# Fitting a minibinder to ribosomal protein bS6

The binder covered a β-sheet face of small ribosomal subunit protein bS6, where hydrophobic side chains lay among arginines and an aspartate, together with neighbouring loops, one rich in proline.

Target sequence: MPAQNPTYDLMLLLDTAAPDDQKSKVLAEAERILQTNGATVVGTHDWGVRRTAFEIRHKNDAEYHLLQFQGGPEVPAALSRYLRITDGVVRFRVIKLRAGTPPPPDLRAAAEPVAEAPAESAPVERL

Starting 68-residue binder: SNEEEEESDGSRERLYLEALAELRREIAENGLKISEAEIREYAREMADDPEMMEDLILYYIQYWKAAQ

Co-folded model of the target and the binder:
């Protein structure tokens, strides 16, 4: 029987001052939590460092990441439990997507090299 | 809760109006076309989570840019 689980976006804001390997660990652990809880990773997107208008823990910017996944409601709960106590995480929010929502934009893949053609982003856009 | 609703009616409205203004500004700055009904719906969501308001605006702006 197919599992028609909802799709969620994890909006994850990482501390720009945190070491790159720490930030990579957080992302890897988030994906591991998804796998452990039976979630399907739909996509991951690195939106890079962006300025926030709201001061978050003495910071005016953060490294923005989106992890899109499908799973039951226990998956957002497990992610939240981990991320709330994890060093390097400035803020996060799990957002439940409505049916038919397109995948989040791939801001890193919007680089110039593919802008001449159909502006297709990542080379693995074989969905 | 009853004390927050009794005390915060003006605060919720002010946050909603603030979210509307900021959202409209970002929509205009990014050249996006979003219906007024949607703008109001999202502003209401943002007023309910004011600490995440700016991040939610960024998030929705990116989705809208991708859709348009």
């Amino acid at each position: 029987m197919p599992a028609q689980n909802p799709t969620y976006d994890l909006m994850l804001l990482l501390d720009t001052a945190a070491p790159d390997d720490q930030k990579s660990k957080v992302l890897a652990e988030a994906e591991r939590i998804l796998q452990t809880n039976g979630a399907t990773v739909v996509g991951t997107h690195d939106w890079g460092v962006r300025r926030t208008a709201f001061e978050i823990r003495h910071k005016n910017d953060a490294e923005y990441h989106l992890l899109q996944f499908q799973g039951g409601p226990e998956v957002p709960a497990a992610l939240s439990r981990y991320l709330r106590i994890t060093d390097g995480v400035v803020r996060f929010r799990v957002i439940k997507l409505r049916a038919g929502t397109p995948p989040p934009p791939d801001l890193r893949a919007a680089a110039e090299p593919v802008a001449e053609a159909p502006a297709e982003s990542a080379p693995v856009e074989r969905l | 809760s009853n004390e927050e609703e009794e005390e915060s009616d003006g605060s919720r409205e002010r946050l909603y109006l603030e979210a509307l203004a900021e959202l409209r500004r970002e929509i205009a700055e990014n050249g996006l076309k979003i219906s007024e009904a949607e703008i109001r719906e999202y502003a209401r969501e943002m007023a309910d989570d004011p600490e995440m308001m700016e991040d939610l605006i960024l998030y929705y702006i990116q989705y809208w840019k991708a859709a348009q």

Both the structures and the effects on binding were computed, not measured. Each design made replacements in the template, the best binder up to that point.

## 1. Positions 58 and 62

Replacing L with F at position 58 and Q with E at position 62 improved predicted binding, giving a new template. Both lay in helix 3. Binder F58 kept leucine's contacts with target R50 and Y64 and also reached W47, while E62 kept glutamine's partners. Added aromatic packing was a plausible cause, though it was not tested alone.

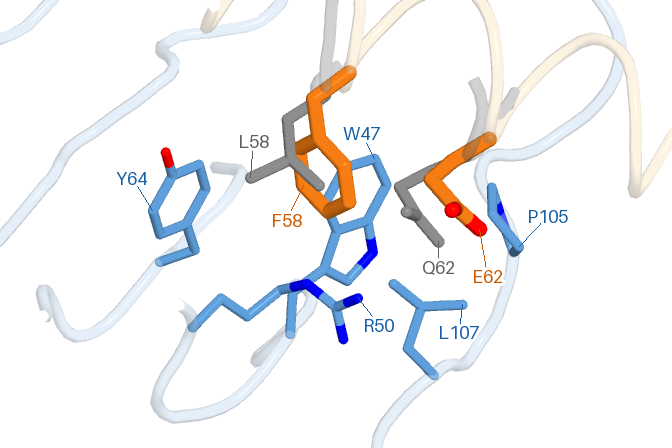
L to F at position 58 and Q to E at position 62 (old gray, new orange) beside target W47, R50, Y64 and L107 (blue). The close-ups each come from a single predicted structure, whose polar contacts are dashed; a bond that most other predictions lack is treated as absent in the text.

## 2. Positions 56 and 63

L to V at position 56 with Y to L at position 63 was predicted to weaken binding. In the template, binder L56 touched target R93 and I95, and binder Y63 hydrogen-bonded to target D9. The variant could not be placed reliably, leaving the cause uncertain, and was dropped.

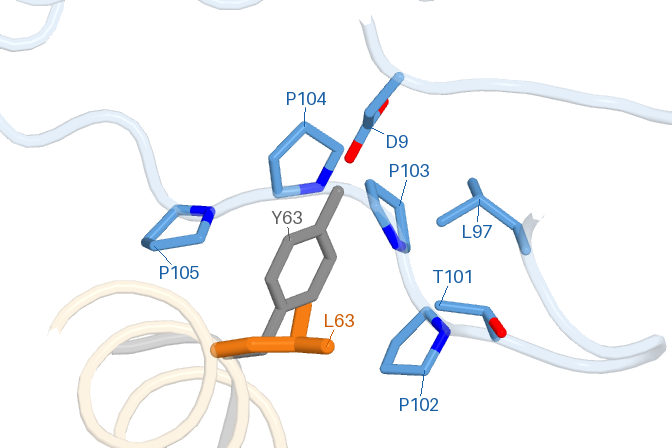
Y to L at position 63, overlaid on the template's pose, near target D9, T101 and P104.

## 3. Position 55

D to P at position 55 left predicted binding essentially unchanged. Aspartate's hydrogen bond to target Y64 and salt bridge to R91 gave way to proline's packing against target L13 and Y64. Gains and losses, including some elsewhere, apparently balanced, and the template stood.

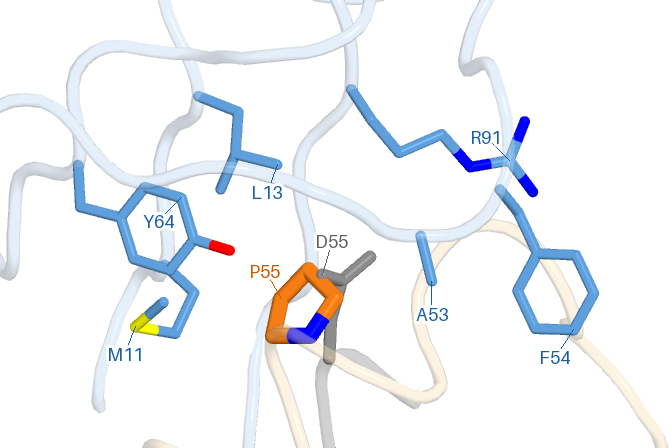
D to P at position 55 beside target L13, Y64 and R91.

## 4. Positions 41, 55 and 63

With E to D at position 41, D to P at position 55 and Y to R at position 63, the modelled interaction got stronger. Binder D41, in helix 2, preserved a salt bridge to target R98, and the proline met target L13, I56 and Y64. Binder R63 turned the hydrogen bond with target D9 into a salt bridge and bonded to the backbone of target P102. No replacement could be credited individually; all entered the template.

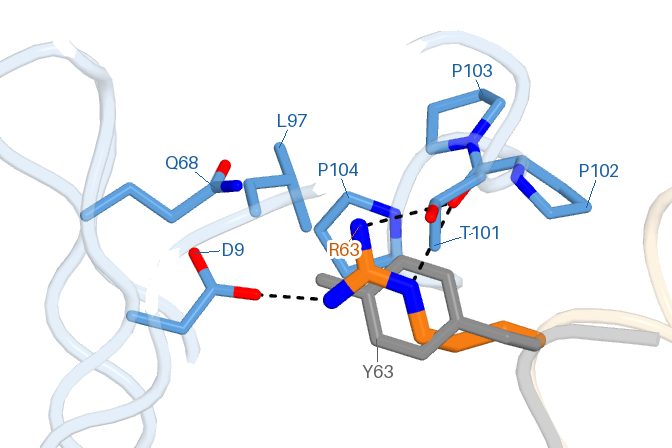
Y to R at position 63 among target D9, T101, P102 and P104.

## 5. Positions 51, 62 and 67

E to I at position 51, E to F at position 62 and A to M at position 67 greatly reduced predicted binding and were discarded. The binder shifted, losing the salt bridges from its E51 to target R91 and its D41 to target R98. New hydrophobic contacts apparently could not compensate.

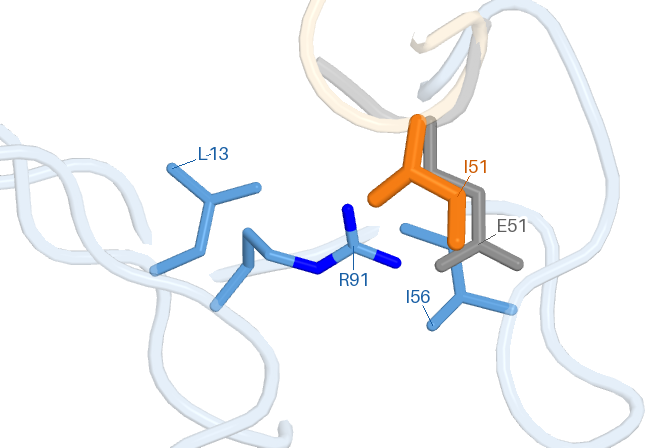
E to I at position 51, with the old binder overlaid on the new pose, near target I56 and R91.

## 6. Position 58

F to S at position 58 was predicted to be very harmful. The ring had rested against target W47, R50, Y64 and L107, whereas serine only grazed R50 and Y64. This patch seemed to need a bulky nonpolar partner, and the template kept F58.

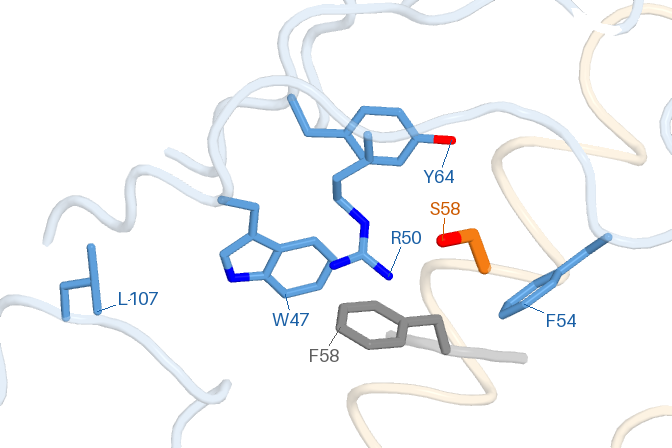
F to S at position 58 facing target W47, R50, Y64 and L107.

## 7. Position 38

Predicted binding was about the same after E to F at position 38, so the template stayed. The helix 2 glutamate had lacked a lasting partner. Phenylalanine reached target R98 and G100, but this extra contact brought no clear benefit.

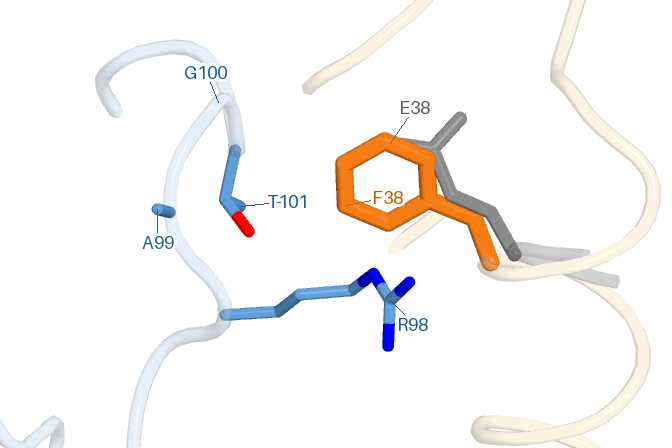
E to F at position 38 beside target R98 and G100.

## 8. Positions 38, 55 and 63

E to A at position 38, P to L at position 55 and R to M at position 63 were predicted to be harmless together, but were not adopted. Alanine made no stable contact, and leucine met target M11 and L13. Methionine gave up the salt bridge to target D9 while lying against W47 and the proline-rich loop, suggesting that other contacts could offset that charge pair.

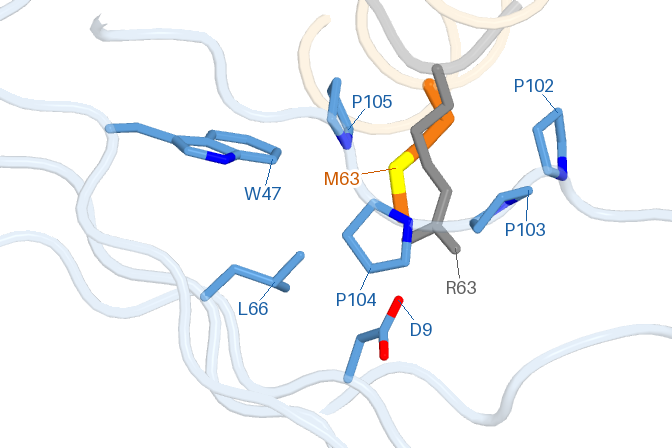
R to M at position 63 near target D9, W47 and P102.

## 9. Positions 38, 40 and 59

Combining E to F at position 38, R to E at position 40 and Y to L at position 59 was predicted to boost binding, and this became the template. Binder F38 lay along target R98, G100 and T101, while position 40 stayed off the interface. Binder L59 lost tyrosine's hydrogen bond to target D9 but still touched M11 and W47. Since F38 alone had made little difference, the gain probably required at least one of the other replacements.

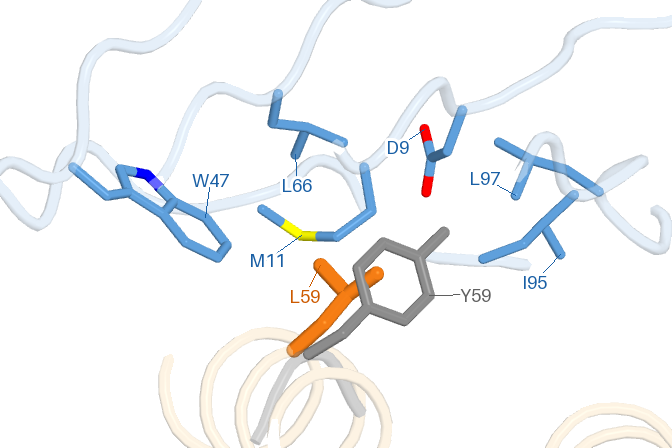
Y to L at position 59 among target D9, M11, W47 and L66.

## 10. Position 60

Y to F at position 60 was predicted to be helpful and was carried forward. Tyrosine had only brushed target I95, and phenylalanine made no consistent contact. Binder Y42 newly settled against target I95, so removing the hydroxyl may have acted indirectly.

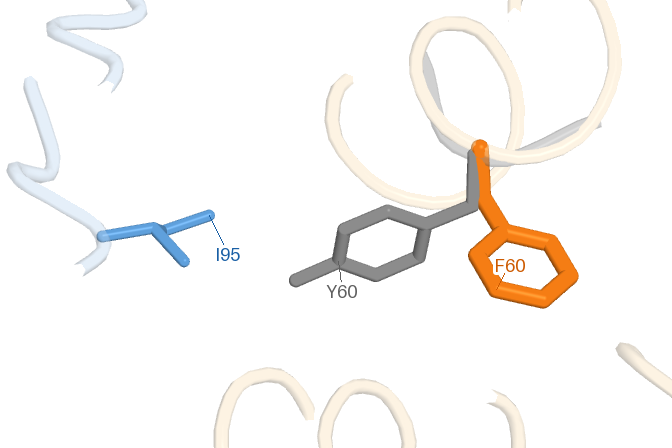
Y to F at position 60 near target I95.

## 11. Positions 41, 56 and 58

After D to G at position 41, L to Q at position 56 and F to Y at position 58, the modelled interaction got much weaker. Glycine removed the salt bridge to target R98, glutamine put a polar group against target I95, and tyrosine lost phenylalanine's hold on the patch around target W47. Any of these could have contributed, and none was kept.

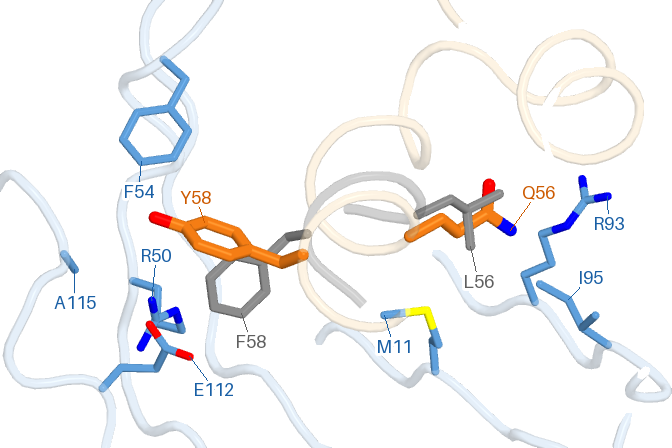
L to Q at position 56 and F to Y at position 58 with target M11, R50 and I95.

## 12. Positions 37, 45 and 51

A to S at position 37, E to H at position 45 and E to K at position 51 left predicted binding roughly unchanged, and the template remained. Serine hydrogen-bonded to target R98, and histidine traded a salt bridge with target R93 for a hydrogen bond. Lysine brought a like charge near target R91, perhaps offset by new packing against target I56.

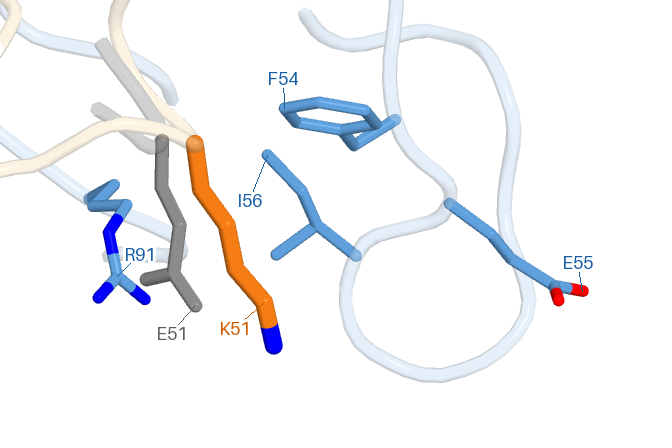
E to K at position 51 beside target F54, I56 and R91.

## 13. Positions 56 and 59

L to F at position 56 with L to H at position 59 was predicted to diminish binding sharply and was rejected. Both gained contacts: phenylalanine with target M11 and R93, histidine through a hydrogen bond to target D9. However, binder Y42 and P55 lost touch with target I95 and L13, respectively. Crowding, or the cost of placing polar histidine among hydrophobic residues, might explain the result.

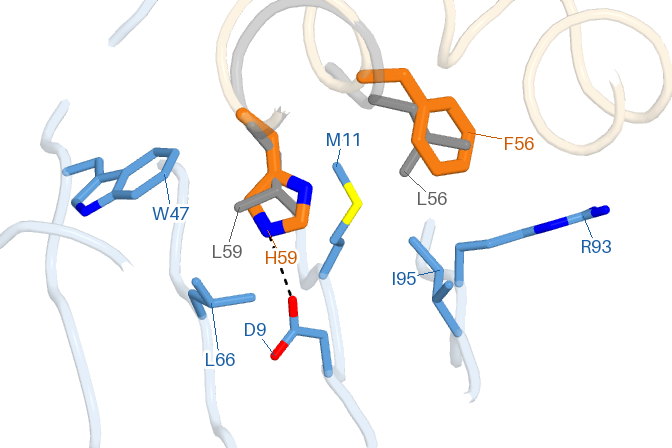
L to F at position 56 and L to H at position 59 against target D9, M11, W47 and I95.

## 14. Positions 37 and 38

A to E at position 37 and F to Q at position 38 were predicted to be neutral as a pair and were set aside. Glutamate added a salt bridge to target R98, while glutamine exchanged some of the ring's packing for a hydrogen bond to target T101. This loop seemed to accept polar and nonpolar partners alike.

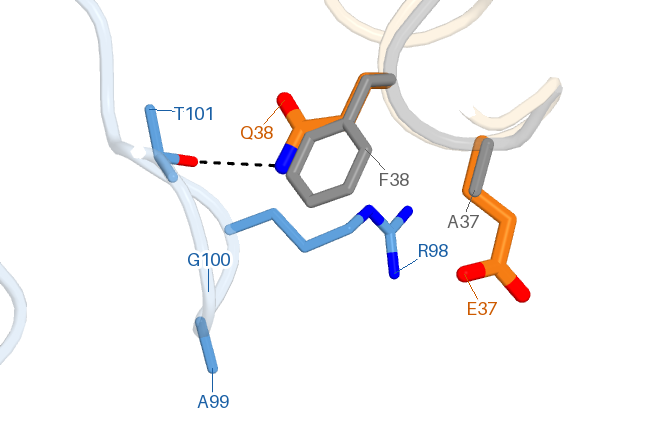
A to E at position 37 and F to Q at position 38 beside target R98 and T101.

## 15. Positions 51 and 64

With E to D at position 51 and W to Y at position 64, predicted binding was reduced, so the template was retained. The shorter acid kept the salt bridge to target R91 but no longer reached F54. Tyrosine, like tryptophan, touched target P102. Either smaller side chain may have covered less surface.

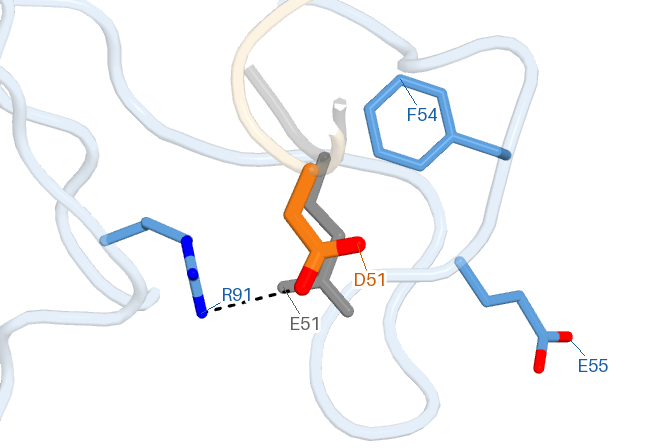
E to D at position 51 near target F54 and R91.

## 16. Positions 34 and 57

I to V at position 34 with I to F at position 57 was predicted to strengthen binding, and both were kept. Neither site, in a loop and helix 3 respectively, consistently touched the target before or after. Binder Y42 gained a hydrogen bond to target D9, but it had also done so in design 15, so the contacts did not explain the gain.

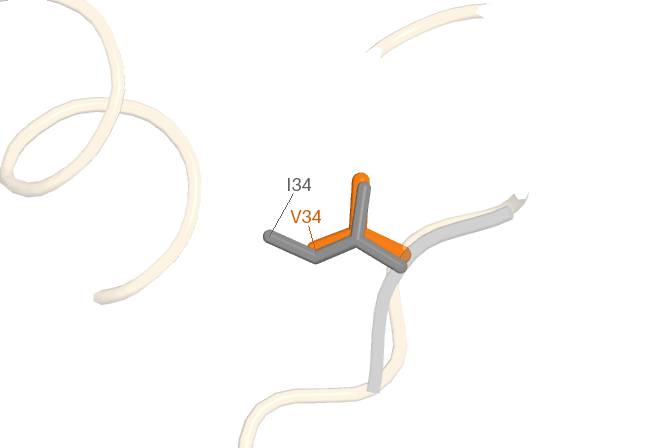
I to V at position 34, with no target residue close enough to show.

## What the predictions favored

Design 16 was the best overall, with predicted binding greatly improved over the start and a confidently modelled interface.

Final sequence: SNEEEEESDGSRERLYLEALAELRREIAENGLKVSEAFIEDYAREMADDPEMMEPLFFLFIERWKAAQ

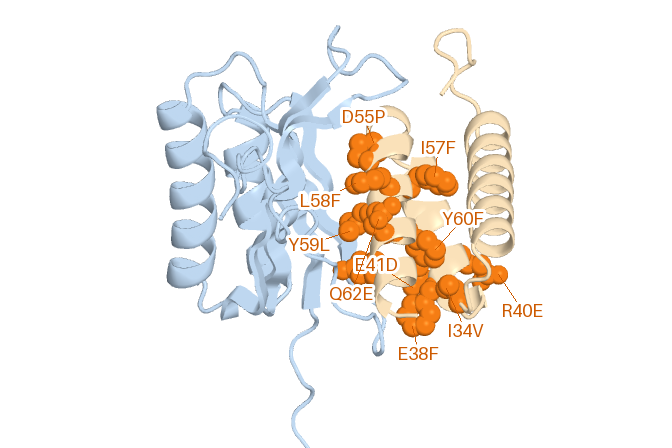
The final complex, with the target pale blue, the binder pale orange and side chains differing from the start as orange spheres.

The predictions favored a nonpolar face on binder helix 3. The clearest preference was for phenylalanine at position 58, against target W47, R50, Y64 and L107. Leucines at binder positions 56 and 59 suited the patch of target M11, W47, L66 and I95, although that evidence came from combined replacements. Binder M52, never varied, and P55 extended this face to target L13.

Around it, the best design paired opposite charges: binder D41 with target R98, binder E45, D49 and E51 with the target's R91 and R93 patch, and binder R63 with target D9. This rim was more tolerant, since binder positions 37, 38, 45, 51 and 63 accepted different chemistry in some combinations.

The predictions argued most directly against a small polar residue at position 58. Less directly, they disfavored resizing L56, putting polar side chains at 56 or 59, and replacing the acids at 51 and 62 together with hydrophobic residues.